Single-residue edits to a minibinder for a SnoaL-like protein

The target is a SnoaL-like domain-containing protein from Burkholderiales, and the sequence used may be one domain of it. The modelled site spans a stretch of β-sheet and the adjoining helices and loops.

Target sequence: MKEQPVTNYAEHPAVGQVIASFAALDPRDHAFSAGLIAPQGTWLRQGKILKGSAEARAALDDRPVNRATCHLVTNVRLELKDDDHVAGTYYLTAFQAITDSASTPPEPRLAAILECRDQLERAGDMWHITDKRSRRMMPPAIASAAR

Starting 64-residue minibinder: MKKIFEVIPKEIKPKKLKDGKFIYKVKLVIELEDGKKKTFYFTAKNLADMSKKIKKITEDILKN

Predicted structure:
């Protein structure tokens, strides 16, 4: 990887991996999304630590088939630790719509806004996620009540 | 040159078609780092289609 000026999230190849890891969930390409996790990588997802791409794949395959999603990754910032190691921070906004009946349009709703941090390591010409974790920023309405 | 600060689908409204299928009408607001806001209106067959179209819109903005 040549060192070049990095403009925000569009130019560095690790940015593409961060974005793809969530974007591929919407068409349910779970093999691709899980494959971005290193074999010895970790993913803190929904309160559980998934170890390696195989556990990530199994967890993703359990996603309900009647739930459609839209994952939007924004505000990607990179910390270039060295030529082979990068940390990325970003926000994830997730929408979902659940189909309960063929005659009723599913209602899209905001499911979560997460602050996310990925650790990435170069493996040849590719970048793998060695740790992926998040913190929920937009909790349910009860958390917005300042009392 | 341009940088995107925030991408917000402000409205995502389902609408039933004649054949019983649904589409979503989307109002998307994108805020750039310079404070300018751009609004886009489009339809999407489902949320995965919405995600793809939003990605295309953001890519086009970043190219200009």
């Amino acid at each position: 990887m040549k060192e070049q000026p990095v403009t925000n999230y569009a130019e560095h190849p690790a940015v593409g991996q961060v974005i793809a890891s969530f974007a591929a969930l919407d068409p349910r390409d779970h093999a691709f999304s899980a494959g971005l996790i290193a074999p010895q990588g970790t993913w803190l997802r929904q309160g559980k630590i998934l170890k390696g791409s195989a556990e990530a794949r199994a967890a993703l395959d359990d996603r309900p088939v009647n739930r459609a999603t839209c994952h939007l990754v924004t505000n990607v910032r990179l910390e270039l630790k060295d030529d082979d190691h990068v940390a990325g921070t970003y926000y994830l906004t997730a929408f979902q719509a659940i189909t309960d009946s063929a005659s009723t349009p599913p209602e899209p709703r905001l499911a979560a806004i997460l602050e996310c941090r990925d650790q990435l390591e170069r493996a040849g010409d590719m970048w793998h996620i060695t740790d992926k974790r998040s913190r929920r920023m937009m909790p349910p309405a009860i958390a917005s009540a300042a009392r | 040159m341009k940088k995107i600060f925030e991408v917000i689908p402000k409205e995502i409204k389902p609408k039933k078609l004649k054949d019983g299928k649904f589409i979503y009408k989307v109002k998307l607001v994108i805020e750039l780092e310079d404070g300018k806001k751009k609004t886009f209106y489009f339809t999407a067959k489902n949320l995965a289609d919405m995600s793809k179209k939003i990605k295309k819109i953001t890519e086009d903005i970043l190219k200009n």

All structures and binding outcomes described here are computed, and none is measured. Each mutant is made from, and compared with, the best binder so far, called the working design. The starting design has no reliable placement on the target, so its contacts cannot be assigned.

F22I replaces an aromatic ring in the binder's second strand with a branched aliphatic side chain. The mutant is disfavored by the calculation. Its placement is also uncertain, so no contact explains the loss.

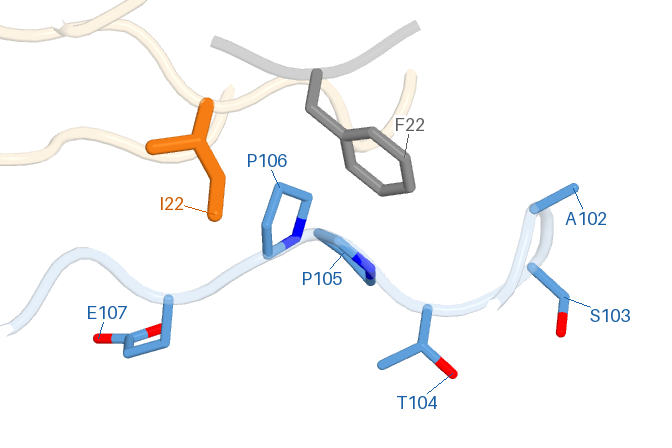
F22I near target P105 and P106, with the old side chain gray, the new one orange and target residues blue. Each close-up shows one of several predicted models, with close polar atoms joined by dashes; the text follows the consensus of the predictions, so the two can differ.

L62M puts a more flexible hydrophobic residue near the end of the binder's helix. The edit is predicted to be neutral and is not kept. The binding mode stays unresolved, and the two similarly sized residues may be interchangeable here.

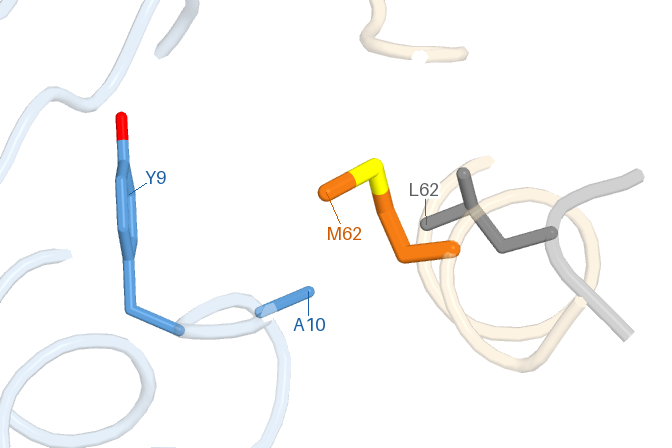
L62M beside target Y9 and A10.

L47P introduces proline early in the same helix. This mutant is predicted to bind more weakly. It has no dependable contacts to inspect, though proline both reduces the hydrophobic surface and constrains the backbone.

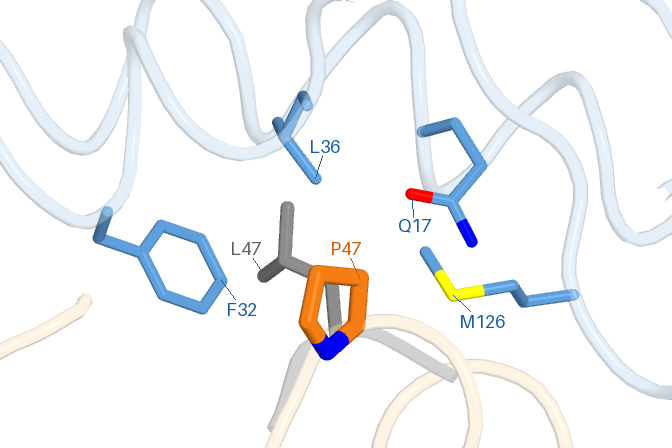
L47P, with the old binder laid onto the new pose, near target Q17, F32, L36 and M126.

I12Y exchanges an aliphatic residue in the binder's first strand for a larger, phenolic one. The calculation disfavors it. With the position on the target still undefined, the cause is unclear.

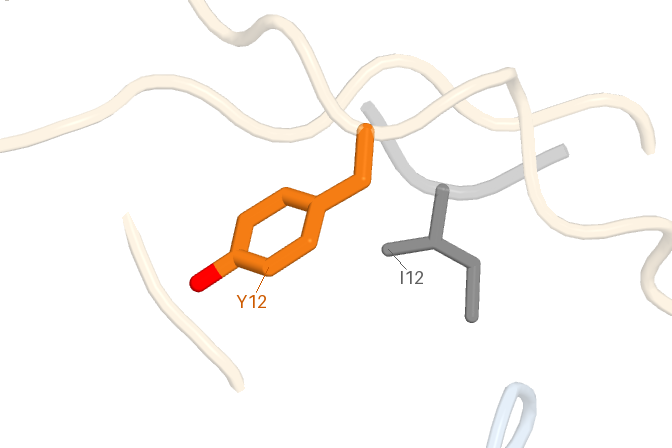
I12Y, with the old binder laid onto the new pose and no target residue close enough to draw.

Y24W enlarges an aromatic residue in the binder's second strand and removes its hydroxyl. The change is predicted to be deleterious. No settled complex emerges to show whether the added bulk or the missing hydroxyl is responsible.

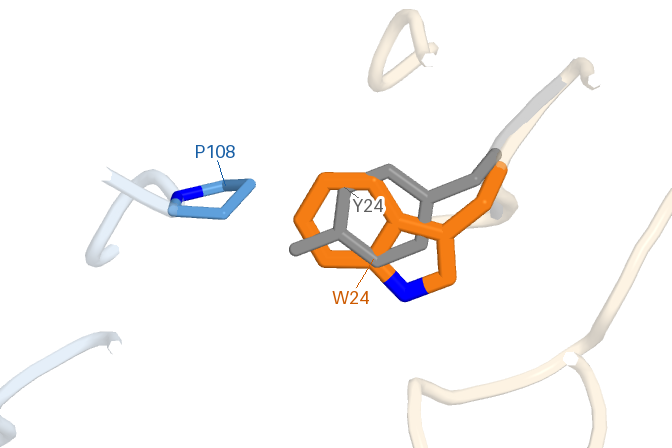
Y24W near target P108, with the old binder superposed on the new pose.

I12E places a negative charge in the binder's first strand. Weaker binding is predicted, again without a reliable pose. Together with I12Y, this suggests that the position prefers a wholly nonpolar side chain.

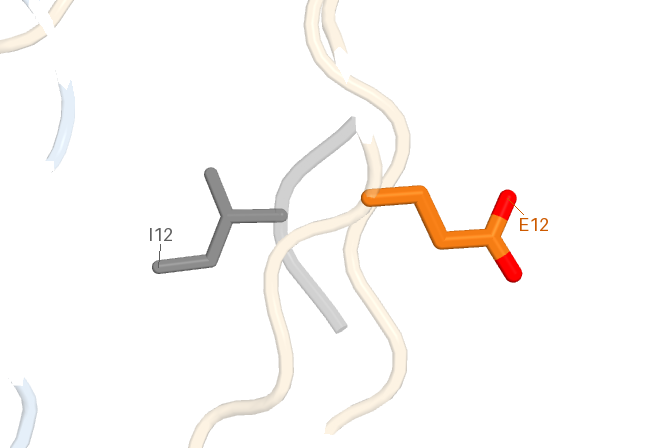
I12E, with the old binder superposed on the new pose and no target residue within drawing range.

L47D swaps the binder's helical leucine for a short, acidic residue. It is disfavored by the calculation. The contacts remain unknown, but lost hydrophobic surface could account for both this result and that of proline.

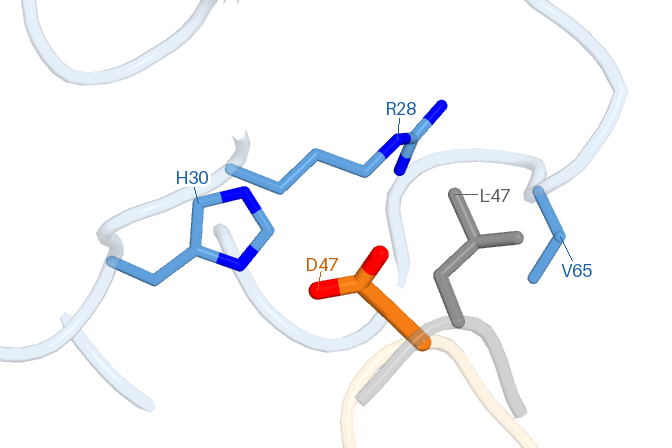
L47D near target R28, H30 and V65, with the old binder laid onto the new pose.

L47I keeps the size and hydrophobicity of leucine while moving its branch point toward the backbone. This edit is also predicted to be deleterious, and the placement stays uncertain. Since proline, aspartate and isoleucine all fall short, leucine's shape or its preference for helices may matter beyond hydrophobicity alone.

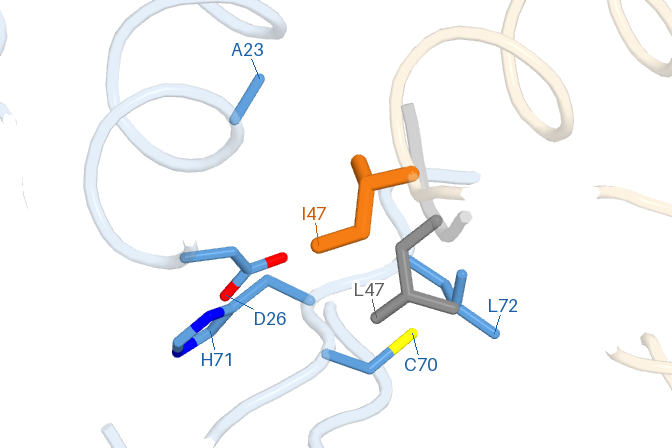
L47I near target D26, C70 and L72, with the old binder laid onto the new pose.

F22M substitutes a flexible thioether chain for the ring in the binder's second strand. The mutant is predicted to bind more weakly. Its interface is unresolved, but this outcome and that of F22I hint that a flat aromatic surface is useful here.

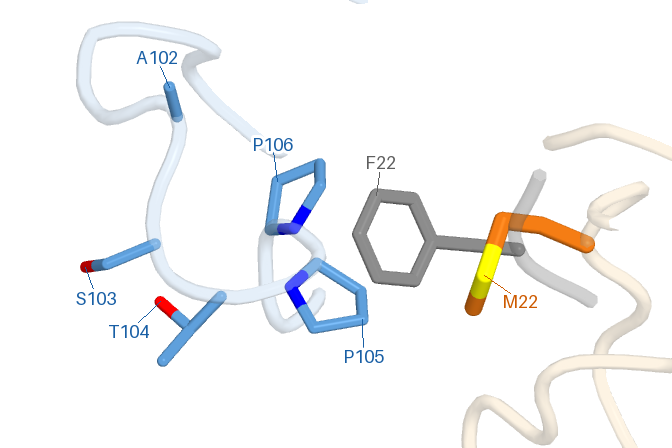
F22M alongside target residues A102 to P106.

K3N replaces a long, positively charged residue in the binder's N-terminal loop, with no assignable contacts, by a short neutral amide. The modelled interface improves, and this mutant becomes the working design. The binder now takes a defined position, with its N3 hydrogen-bonded to the backbone of target V76. An amide can both donate and accept hydrogen bonds, which probably suits this exposed piece of main chain.

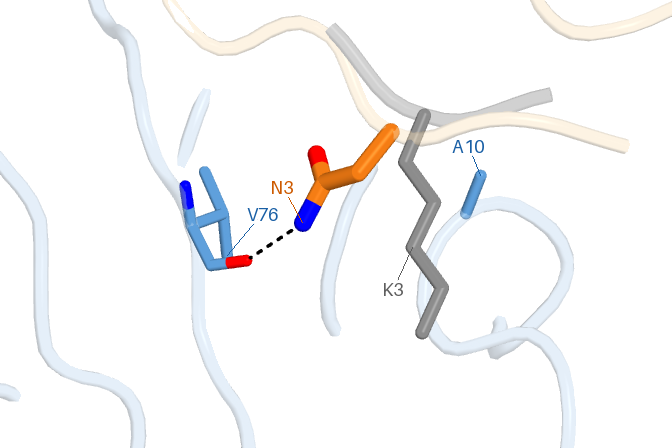
K3N near target A10 and V76, with the old binder superposed on the new pose.

S51Q lengthens a residue in the binder's helix that hydrogen-bonds to target D26 and rests against D26 and C70. The edit is predicted to be strongly deleterious. The defined pose is lost, plausibly because glutamine is too long for the space that serine occupies.

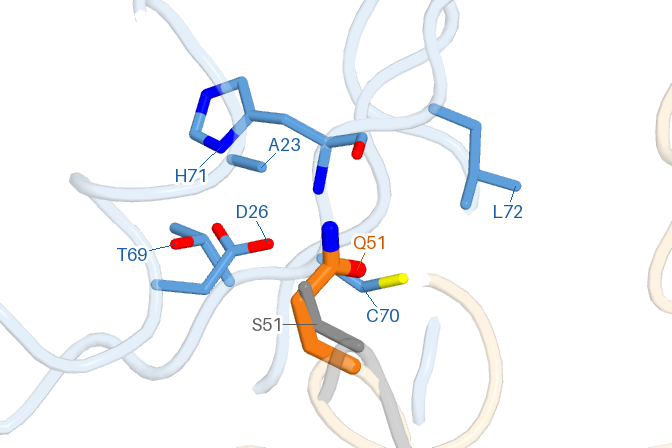
S51Q, laid onto the earlier design's pose, near target A23, D26 and C70.

S51G removes the side chain that meets target D26 and C70 altogether. The calculation disfavors this mutant, and it can no longer be placed reliably. Small size alone appears insufficient, as glycine gives up the hydroxyl and may also loosen the helix.

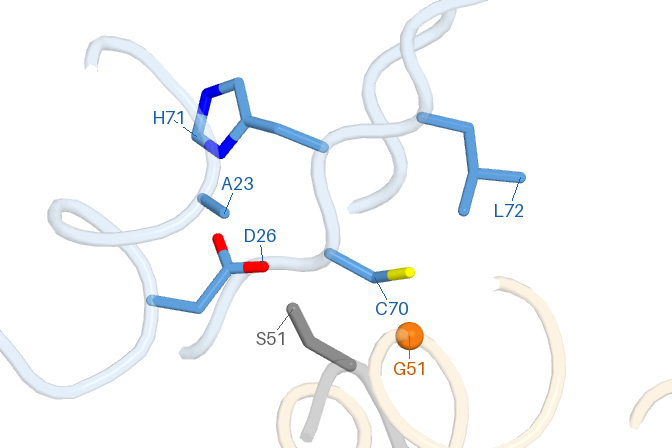
S51G with target A23, D26, C70 and L72.

F5V shrinks a residue in the binder's first strand that lies against target N75. Predicted binding is essentially unchanged, and the working design keeps F5. Valine still contacts N75, suggesting that this contact does not require a ring.

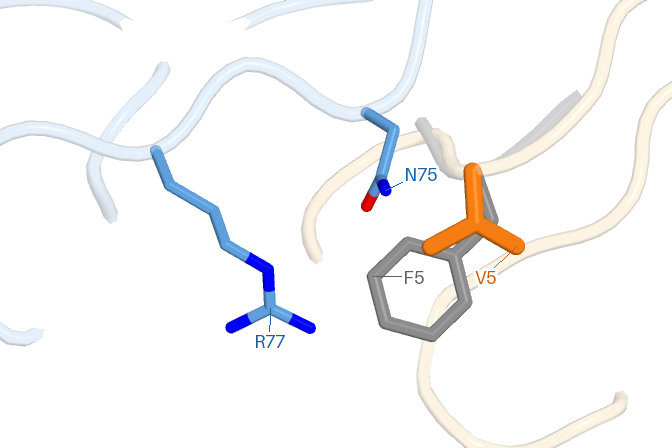
F5V beside target N75 and R77.

Y24M replaces the binder tyrosine that hydrogen-bonds to the backbone of target P106 and sits against P108. The modelled interface deteriorates sharply, leaving no trustworthy pose. Methionine and tryptophan both lack the phenolic hydroxyl, so this proline-rich target loop probably favors tyrosine's pairing of a ring with a well-placed hydrogen-bond donor.

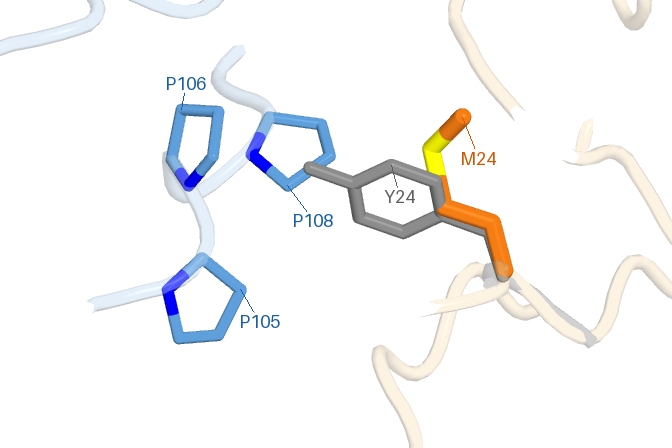
Y24M, laid onto the earlier design's pose, near target P105, P106 and P108.

V7A trims a residue in the binder's first strand that presses against target L72 and T74. The mutant is predicted to bind much more tightly, making K3N+V7A the working design. Alanine only grazes those two residues, while the backbone of binder F5 gains a hydrogen bond to target T74. The likely explanation is that valine holds the strand away from the target and alanine lets it settle closer.

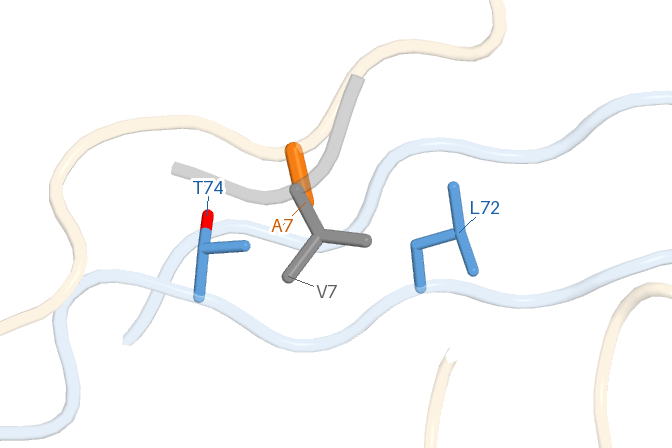
V7A facing target L72 and T74.

N3K restores the original lysine where the binder's asparagine now hydrogen-bonds to target Y9 and the V76 backbone, and contacts Y9 and N75. The reversion is strongly disfavored by the calculation. Lysine retains only the packing against Y9, and the bond from the binder's F5 backbone to target T74 disappears too. Asparagine thus seems to anchor the whole N-terminal segment, even with alanine at position 7.

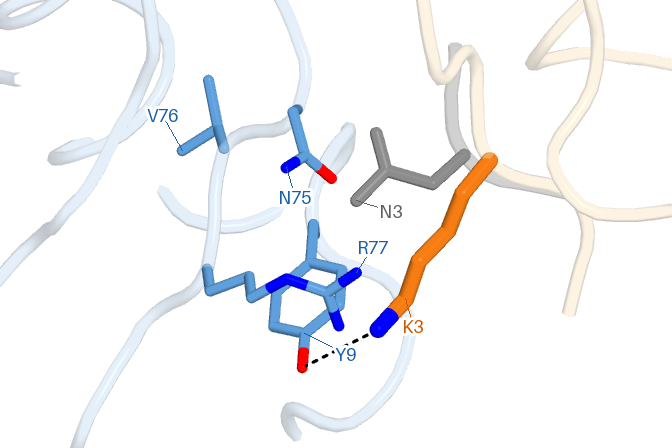
N3K among target Y9, N75, V76 and R77.

S51Y puts a hydroxyl-bearing ring in place of the binder serine that bonds to target D26 and touches C70. Much weaker binding is predicted, and the placement becomes uncertain. Taken with glutamine and glycine, this points to a need for a hydrogen-bonding group on a very short side chain.

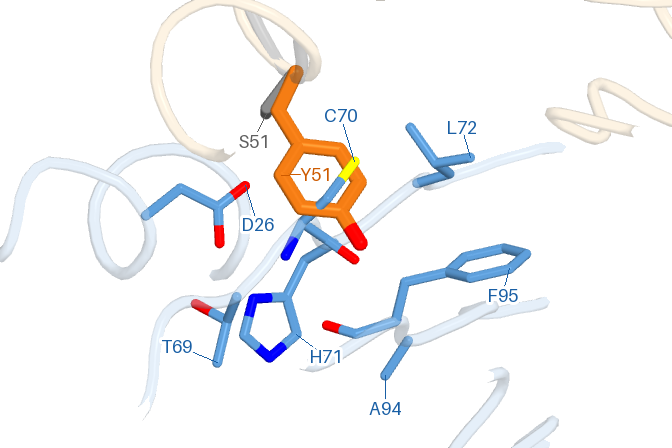
S51Y, laid onto the earlier design's pose, near target D26, C70 and F95.

I8M gives a longer, unbranched side chain to a residue in the binder's first strand that only brushes target T93. The edit is predicted to be beneficial and is kept. Methionine lies against both T93 and F95, probably because its reach and flexibility let it cover a patch of the target's sheet that isoleucine cannot.

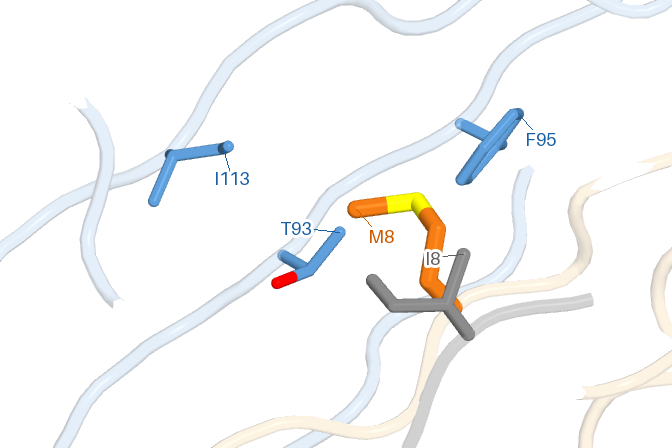
I8M with target T93, F95 and I113.

The best design overall is K3N+V7A+I8M. It has a confidently modelled interface and is predicted to bind far more tightly than the starting design.

Final sequence: MKNIFEAMPKEIKPKKLKDGKFIYKVKLVIELEDGKKKTFYFTAKNLADMSKKIKKITEDILKN

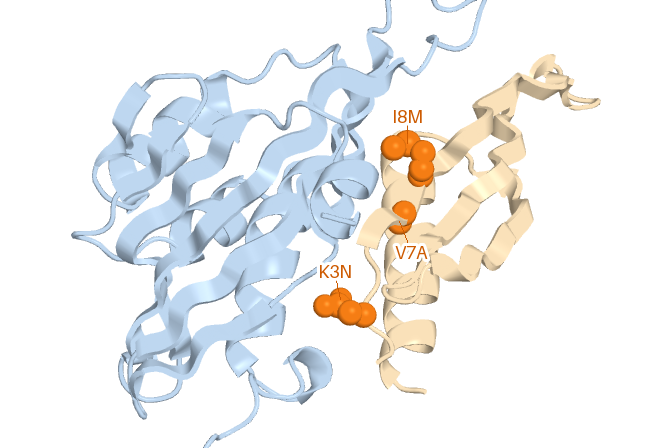
The whole final complex, with the target pale blue, the binder pale orange and the side chains that differ from the start as orange spheres.

Against this target, the predictions favor a binder whose N-terminal segment hydrogen-bonds along target T74 to V76. Binder N3 supplies a short amide for target Y9 and V76, the I4 backbone pairs with that of target N75, and the F5 backbone bonds to target T74. Alanine at binder position 7 appears to make room for this approach. Further along, flexible M8 covers target T93 and F95, while binder P9 and I12 add nonpolar contacts around F95.

At the target's proline-rich loop, the predictions favor aromatic binder residues, with F22 against P105 and Y24 bonding to the P106 backbone beside P108. In the binder's helix, they favor leucine at 47, nestled among target A68, T69, Q96, A97 and P108, and serine at 51 for the bond to target D26. Binder positions 5 and 62 each tolerate the one hydrophobic alternative tried. The changes to avoid, by these calculations, are lysine at 3, the bulk of valine at 7, polar groups at 12, loss of the ring at 22, and replacement of Y24, L47 or S51 with residues of a different shape or hydrogen-bonding ability.